The binder covers a patch near the C-terminus of methylated-DNA--protein-cysteine methyltransferase, a DNA repair enzyme. The patch comprises a polar, glycine-rich loop and the following helix, which presents both aliphatic and charged side chains. A three-helix minibinder of 89 residues meets it mainly through helices 1 and 3. All structures and binding outcomes here are computed predictions, not measurements.

Target sequence: MLYKSKYASPLGNLLILADNSSVLGLWFEDQKYYGASYSLEEAVYQENRVIKKVKEWLSDYFDGRKPAKEHLSLAPKVTDFRQKVLSILQTVPYGQTITYQQILDKLKENYGENVGSARAVGGAVGHNPISIIIPCHRVIGSDGSLTGYAGGIERKLKLLTLEDIR

Starting binder sequence: SEERKRRDKKEIARLNRGIREFLIRFYGSKRPLNKEERRELKKALRDLKKVDKLLKRHPDLSDEQKETAEVFKKFLKEFIEKQRRLERQ

Backbone model:
């Protein structure tokens, strides 16, 4: 059984998707790759225990607090390679950033020199199905650009700015 | 020339990195900038003008750098207006 619920954030409305135990998705309503491969019509508009925890986490986050995600079970439905990238993203602390090349370097350290490419890393970051909680907004380009965030450059900059206050 | 284009592309990247760092640090500030921070703002504004100039010189350069520069311009404008309001308080 899949459950979905909306959350009004300062940066736009979010949709939360969960099963009975885990967060499956978190998307801004107008972002790229909204809903990923899920048939969102088949999910029930209902808050379960998981969705309530996500909403508490989001409330804390947008209030400028650094909520711990250890109480959230995350189950992104992505390829094995993309899961490796998302796991690295989850190690980037609040208020810090990482480059695409640094992610690739960490992948090579963990899995060998032929694990992937910078282009493949970019694809994984852009297809992150659990926005904010898996912090793909913390990934920045060495070329000074802010592209690659499914929610758009403006949201990415606002999220980074929020995390840098204090 | 291709050498000029490569050099200017690297300069755009360097300038955009600096503007990005300024905005991340200060865009959400709820207090007036001090003297040192105002110098950083002036530098960010000069750097954005230089980015605009270099991008016009090379209209076939990446849309990513152009889009980034437009967003930086919007955010710096909003930031300046917010700073003016804070200074009047």
């Amino acid at each position: 059984m899949l459950y979905k619920s909306k959350y009004a954030s300062p940066l736009g409305n979010l949709l939360i998707l969960a099963d009975n135990s885990s967060v499956l998705g978190l998307w801004f309503e107008d972002q790229k790759y909204y809903g990923a491969s899920y048939s969102l019509e088949e999910a029930v508009y209902q808050e379960n225990r998981v969705i309530k925890k996500v909403k508490e986490w989001l409330s804390d986050y947008f209030d400028g607090r650094k909520p711990a995600k250890e109480h959230l079970s995350l189950a992104p439905k992505v390829t094995d390679f993309r899961q490796k990238v998302l796991s690295i993203l989850q190690t980037v602390p609040y208020g810090q950033t990482i480059t695409y090349q640094q992610i690739l370097d960490k992948l090579k350290e963990n899995y060998g020199e032929n694990v992937g490419s910078a282009r493949a890393v970019g694809g994984a970051v852009g297809h992150n199905p659990i926005s904010i909680i898996i912090p793909c907004h913390r990934v920045i380009g060495s070329d000074g650009s802010l592209t690659g965030y499914a929610g758009g450059i403006e949201r990415k900059l606002k999220l980074l700015t929020l995390e840098d206050i204090r | 020339s291709e050498e000029r284009k490569r050099r200017d592309k690297k300069e755009i990247a360097r300038l955009n990195r600096g503007i990005r760092e300024f905005l991340i640090r200060f865009y959400g500030s709820k207090r007036p900038l001090n003297k040192e921070e105002r110098r950083e703002l002036k530098k960010a504004l000069r750097d954005l003008k230089k980015v605009d100039k270099l991008l016009k010189r090379h209209p076939d350069l990446s849309d990513e750098q152009k889009e980034t520069a437009e967003v930086f311009k919007k955010f710096l404008k909003e930031f300046i207006e917010k700073q003016r309001r804070l200074e009047r308080q």

The starting binder is the first running best. All swaps are in the binder, and residues numbered above 89 belong to the target.

## Candidate 1

Ala13Arg, Glu67Gln and Phe75Met replace binder residues lying against target Asp143, Ile153 and the Glu154/Leu157/Lys158 cluster, respectively. Compared with the running best, predicted binding is worse. Arg13 gains a salt bridge to Asp143, but Gln67 only grazes Ile153 and Met75 loses Glu154. Methionine may cover the target helix less well than a flat ring.

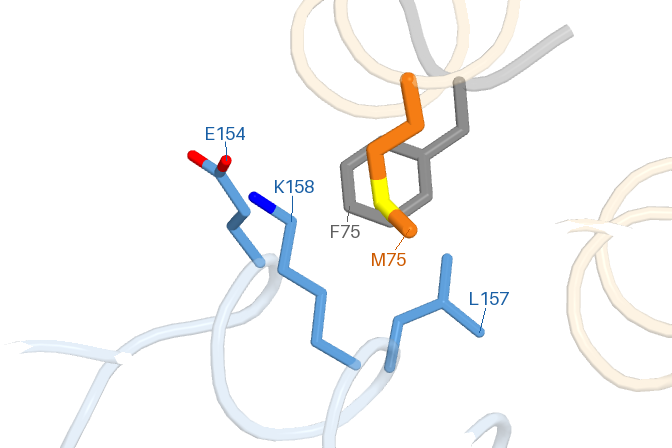
Phe75Met beside target Glu154, Leu157 and Lys158, with the old side chain gray, the new one orange and target residues blue. Only one of the repeated predictions is pictured each time, with dashes for its possible hydrogen bonds; the text goes by what most predictions agree on, which may be fewer bonds.

## Candidate 2

Gln65Tyr, Thr68Ser and Phe75Val all fall in helix 3. Gln65 and Thr68 hydrogen-bond to the target backbone at Asp143 and Leu146, while Phe75 rests on the target helix. Together, the swaps are predicted to hinder binding severely. No reliable pose emerges; shrinking two interface side chains may leave too little packing.

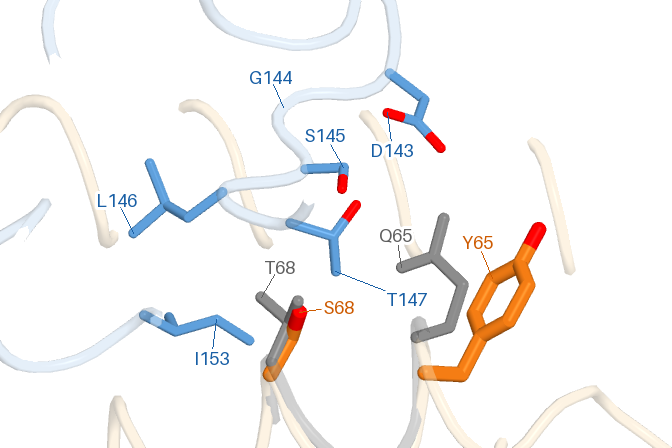
Thr68Ser and Gln65Tyr with target residues Asp143 through Thr147 and Ile153.

## Candidate 3

Glu64Ala removes an acid that touches Thr147 near the like-charged Asp143. Lys74Arg alters the salt-bridge partner of Glu154, and Phe75Thr removes the adjacent ring. The combination is likely detrimental to predicted binding. Arg74 keeps the bridge but no longer packs against Glu154, and Thr75 reaches only Leu157. Lost coverage plausibly outweighs any relief of charge repulsion.

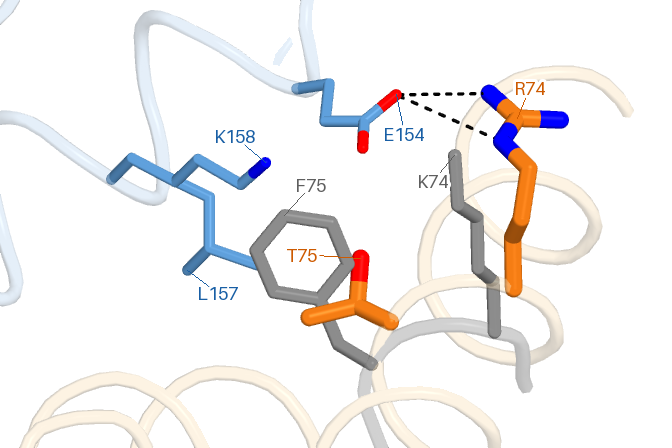
Phe75Thr and Lys74Arg beside target Glu154, Leu157 and Lys158.

## Candidate 4

Phe72Trp enlarges the ring against target Leu146, while Lys74Ile and Phe75Met change two contacts with Glu154. Modelled binding is greatly impaired. The binder cannot be placed with confidence. Isoleucine cannot form the salt bridge, and tryptophan may crowd Leu146.

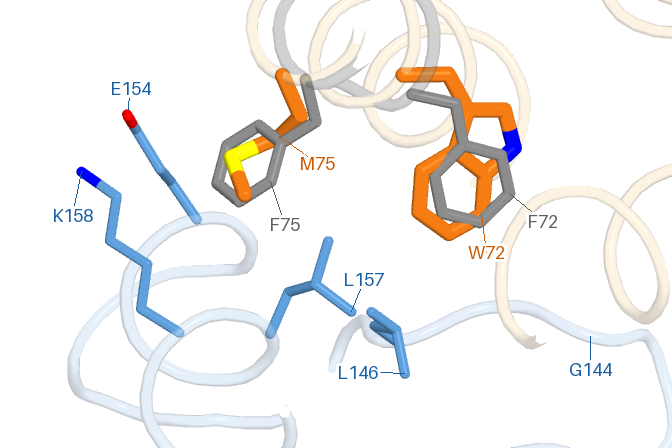
Phe75Met and Phe72Trp near target Leu146, Glu154, Leu157 and Lys158.

## Candidate 5

Arg17Lys changes a residue that touches Gly144 and hydrogen-bonds to the Ser142 backbone. Val71Leu enlarges one set against Ile153 and Glu154, and Lys35Arg lies off the interface. In the prediction, this variant's binding falls far short of the running best. Lys17 retains the hydrogen bond but loses Gly144. Leu71 keeps both partners, yet Lys74 stops packing on Glu154 and Tyr27 moves from Thr161 to Lys158. Extra bulk may shift the binder, though such small changes hardly explain the size of the drop.

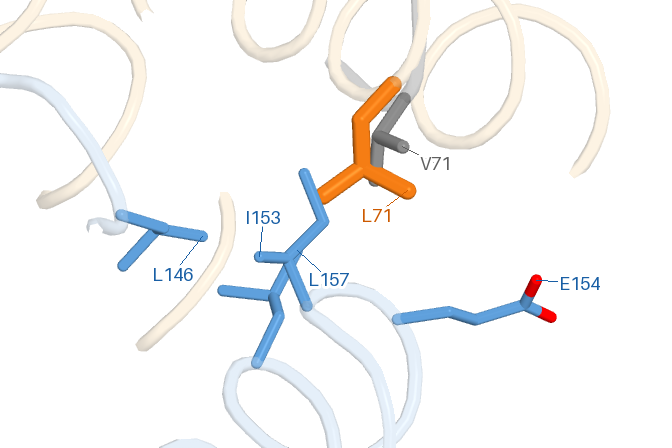
Val71Leu among target Leu146, Ile153, Glu154 and Leu157.

## Candidate 6

Arg20His replaces a side chain that lies along the target loop and hydrogen-bonds to the Gly141 and Ser145 backbones. Ile24Tyr alters a contact with Leu160 and Asp164, and Glu64Lys reverses the charge near Asp143. This variant may well bind much less tightly in the model. Its pose is uncertain; two new rings on helix 1 could be hard to accommodate.

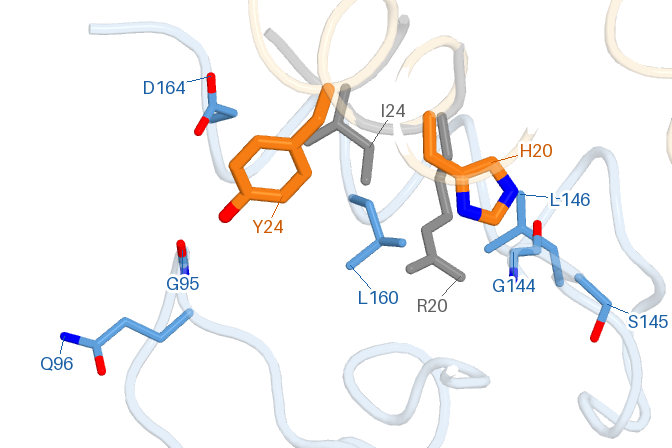
Arg20His and Ile24Tyr, laid onto the earlier design's pose, near target Gly144, Leu146, Leu160 and Asp164.

## Candidate 7

Arg20Lys and Ile24Tyr revisit the contacts with the target loop and Leu160, while Tyr27Phe removes the hydroxyl from a ring touching Thr161. Predicted binding is judged far worse. Again no dependable pose forms. Tyr24, shared with candidate 6, may be too bulky, but position 20 changes both times too.

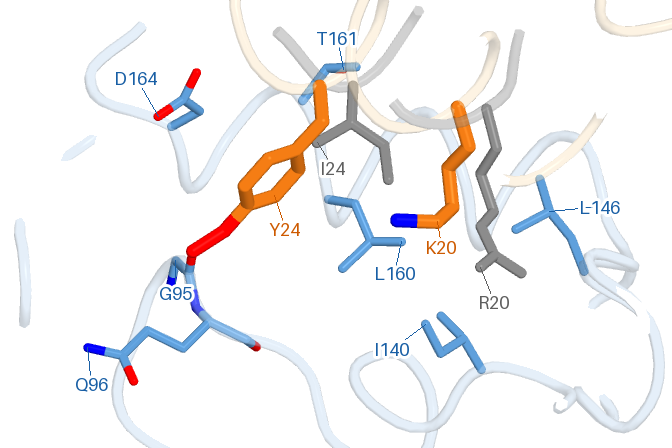
Ile24Tyr and Arg20Lys near target Gly95, Ile140, Leu146, Leu160 and Asp164.

## Candidate 8

Arg20Thr, Gln65Asn and Lys74Gly shorten side chains that bond to the target loop backbone or, for Lys74, to Glu154. The set is expected to hinder binding greatly. Thr20 only brushes Gly144 and Leu146, Asn65 and Gly74 make no lasting contact, and Thr68 loses its hydrogen bond to Leu146. Polar links apparently vanish with no packing to replace them.

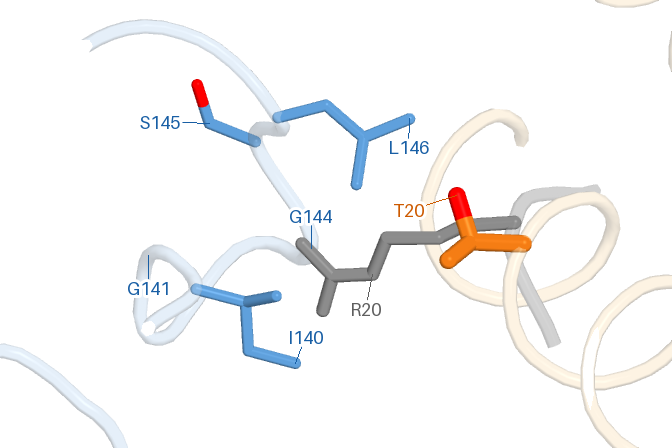
Arg20Thr beside target Ile140, Gly141, Gly144, Ser145 and Leu146.

## Candidate 9

Arg25Lys alters a marginal contact with Asp164, Glu64Ile a contact with Thr147, and Phe72Asn the ring against Leu146. Relative to the running best, the predicted effect on binding is strongly detrimental. No trustworthy placement results. A small polar amide is probably a poor partner for the target's leucine.

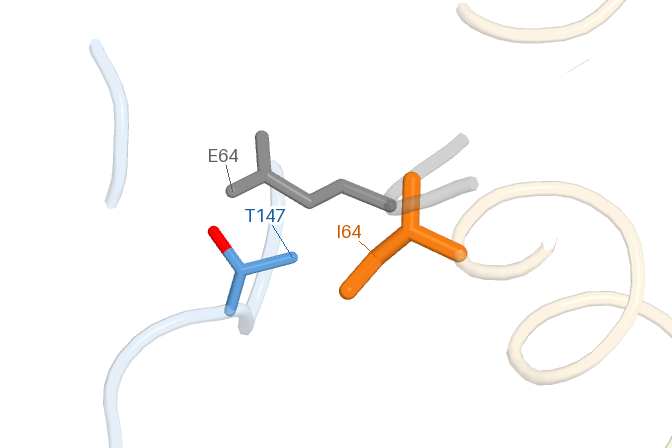
Glu64Ile beside target Thr147.

## Candidate 10

Arg17His and Thr68Val replace residues that hydrogen-bond to the backbone at Ser142 and Leu146, and Leu23Lys replaces one touching Leu157. Computed binding is severely impaired. The pose is unresolved. Valine lacks threonine's hydrogen-bonding hydroxyl, and lysine brings charge to a nonpolar contact, so either could contribute.

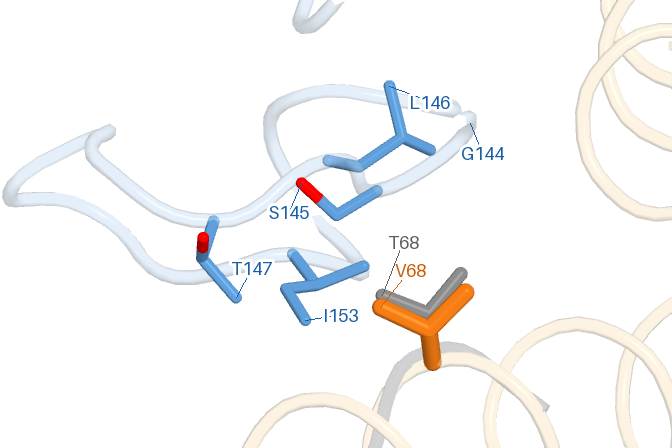
Thr68Val, laid onto the earlier design's pose, with target Gly144 through Thr147 and Ile153.

## Candidate 11

Tyr27Leu, Gln65Arg and Glu67Asp change the contacts with target Thr161, the Asp143 backbone and Ile153, respectively. The variant's predicted binding trails the running best by a wide margin. Leu27 touches Leu157 instead, Arg65 and Asp67 scarcely meet their partners, and Thr68 loses its bond to Leu146. Helix 3 seems to sit less snugly, despite arginine's complementary charge near Asp143.

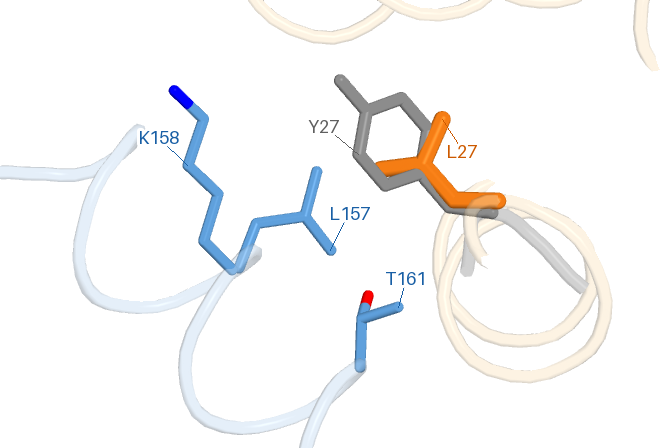
Tyr27Leu near target Leu157, Lys158 and Thr161.

## Candidate 12

Arg17Lys and Val71Leu, at the contacts with Ser142/Gly144 and Ile153/Glu154, now accompany Glu64Asp beside Thr147. The prediction is that this variant may well bind far less tightly. Asp64 gains a hydrogen bond to Thr147 and Leu71 adds Leu157, but the Lys17–Gly144 and Lys74–Glu154 packing is again missing. The echo of candidate 5 implicates the shared pair without separating its members.

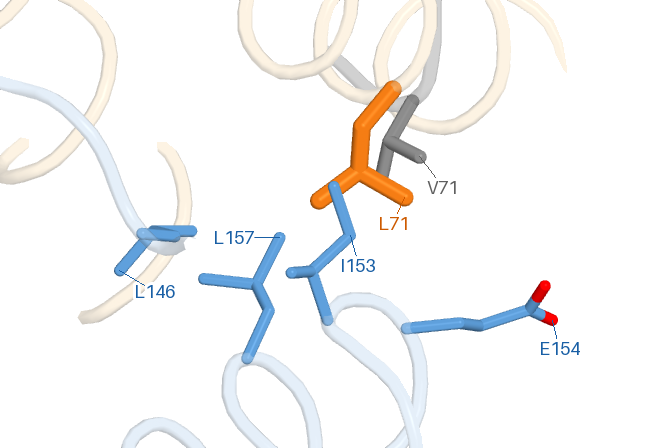
Val71Leu with target Leu146, Ile153, Glu154 and Leu157.

## Candidate 13

Ala13Leu and Gln65Glu alter two residues touching Asp143, and Val71Glu alters one against Ile153 and Glu154. Modelled binding comes out far worse. No convincing pose is found. Each new glutamate would face a target acid, making repulsion a reasonable explanation.

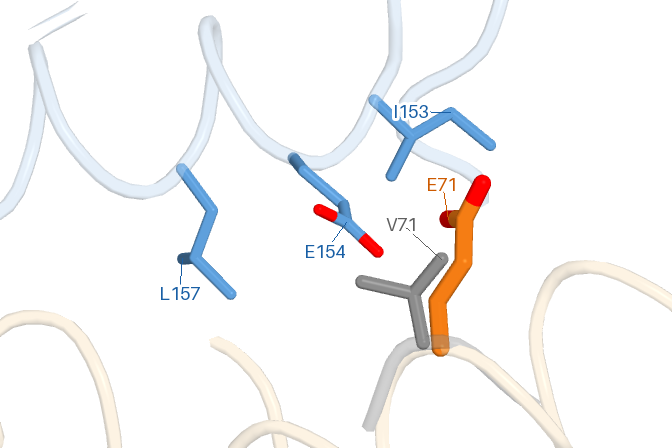
Val71Glu, laid onto the earlier design's pose, near target Ile153, Glu154 and Leu157.

## Candidate 14

Arg17Leu replaces the hydrogen-bond donor to Ser142, while Tyr27Phe and Glu64Asp trim residues touching Thr161 and Thr147. For this binder, the set is predicted to be about binding-neutral, and it is not retained. Leu17 lies along Ser142, Asp143 and Gly144, Phe27 keeps Thr161, and Asp64 hydrogen-bonds to Thr147. These new contacts may offset the lost backbone bond.

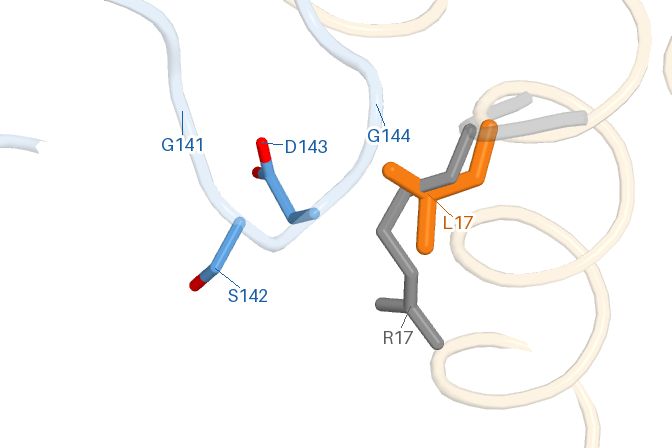
Arg17Leu beside target Gly141 through Gly144.

## Candidate 15

Arg20Leu and Gln65Leu replace residues that hydrogen-bond to the target loop backbone, and Ile24Lys replaces the contact with Leu160 and Asp164. The combination is likely beneficial for predicted binding and becomes the running best.

Leu20 touches only Ile140, and Leu65 rests on Asp143 and Ser145. Lys24 keeps Leu160 while hydrogen-bonding to the Gly95 backbone. Elsewhere, Asn16 gains a bond to the Asp143 backbone and Thr68 packs against Leu146, although Leu23 leaves Leu157. The leucines may let the loop settle against the binder while lysine supplies a new anchor, but no swap can be credited alone.

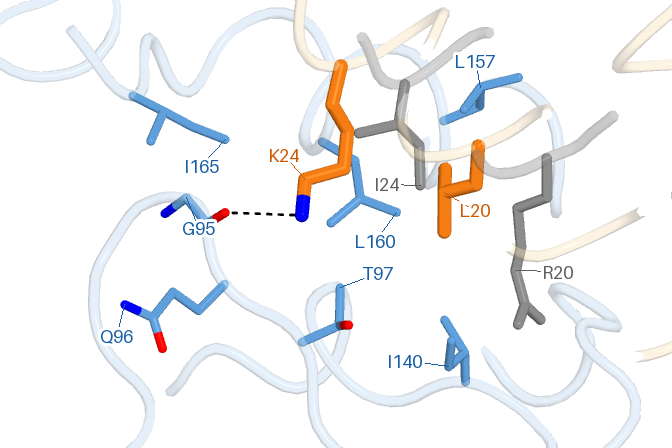
Arg20Leu and Ile24Lys near target Gly95, Ile140, Leu157 and Leu160.

## Candidate 16

On this new background, Leu20Ile, Tyr27Ser and Lys74Tyr change the contacts with Ile140, Thr161 and Glu154. Binding is predicted to be heavily impaired. Ile20 shifts to Leu146, Ser27 still touches Thr161, and Tyr74 hardly reaches Glu154. Loss of the salt bridge is a plausible contributor.

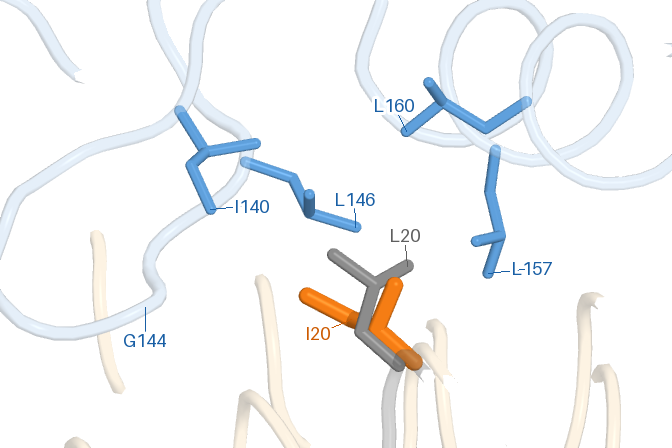
Leu20Ile among target Ile140, Gly144, Leu146, Leu157 and Leu160.

## Candidate 17

Gly28Asn, in the loop after helix 1, and Lys50Arg, in helix 2, change residues with no stable target contact. Glu64Asp shortens the acid against Thr147. The variant's computed binding outperforms the running best, and all three swaps carry forward.

Asn28 hydrogen-bonds to the Thr161 backbone and Asp64 to Thr147, which Glu67 now also touches. Arg50 stays clear of the target, and Leu20 loses Ile140. New bonds at opposite ends of the patch may steady the binder. Asp64 makes the same bond in candidates 12 and 14 without a net gain, so it may not suffice alone.

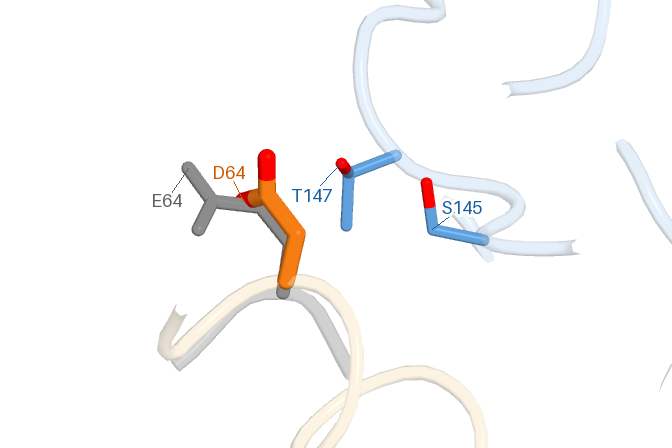
Glu64Asp beside target Ser145 and Thr147.

## Candidate 18

Asn16Val and Asp64Phe replace the hydrogen-bond partners of the Asp143 backbone and Thr147, while Arg25Gln alters a glancing contact with Arg166. The variant may well bind less tightly, by prediction, and is set aside. Val16 and Phe64 keep only packing, on Gly144 and Thr147, and Glu67 loses Thr147. Gln25 settles against Arg166, which apparently cannot compensate for the lost hydrogen bonds.

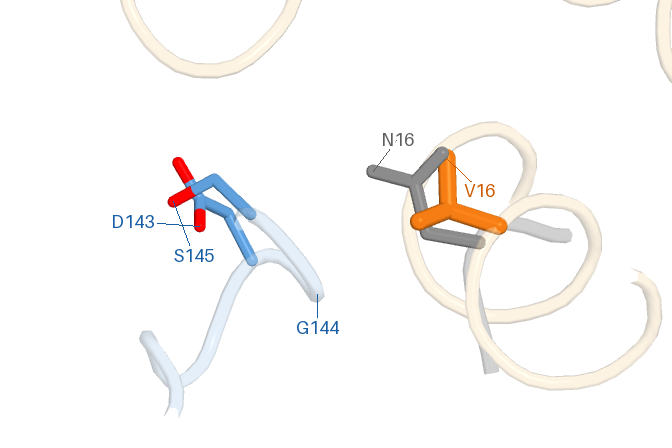
Asn16Val beside target Asp143, Gly144 and Ser145.

## What the predictions favor

Candidate 17 is the best design overall, with a confidently modelled interface and predicted binding far better than the starting binder's. It carries Arg20Leu, Ile24Lys, Gly28Asn, Lys50Arg, Glu64Asp and Gln65Leu.

Final binder sequence: SEERKRRDKKEIARLNRGILEFLKRFYNSKRPLNKEERRELKKALRDLKRVDKLLKRHPDLSDDLKETAEVFKKFLKEFIEKQRRLERQ

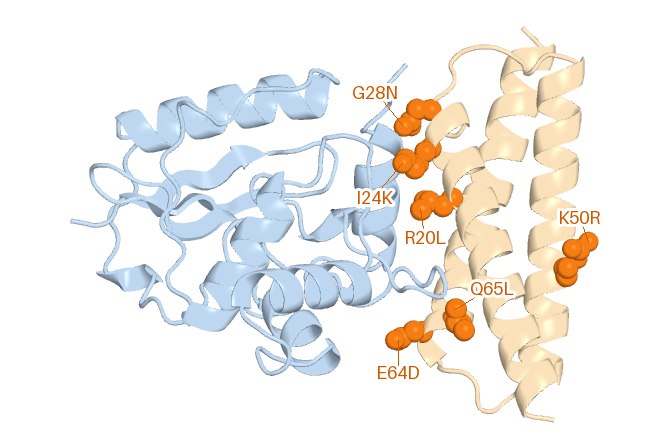
The whole final complex, with the target pale blue, the binder pale orange and side chains that differ from the start as orange spheres.

Because swaps come in groups, preferences at single positions remain inferences. Against the target helix, the predictions favor a nonpolar face on helix 3: compact Val71 on Ile153, Glu154 and Leu157, Phe72 on Leu146 and Leu157, and Phe75 across Glu154, Leu157 and Lys158. Lys74 adds a salt bridge to Glu154. Every candidate altering one of these four positions fares worse.

Along the target loop, the predictions favor short polar side chains, with Asn16 and Thr68 bonding to the backbone and Asp64 to Thr147, alongside Leu65 packing on Asp143 and Ser145. Leucine is accepted at position 20, though it ends without a steady target contact. At the other edge, Lys24 and Asn28 bond to the Gly95 and Thr161 backbones, and an aromatic ring at position 27 covers Thr161.

The changes to avoid, on these predictions, are new acids facing Asp143 or Glu154, tyrosine at position 24, smaller or polar replacements for the two phenylalanines, and removal of the Glu154 salt bridge or the Thr68 hydroxyl.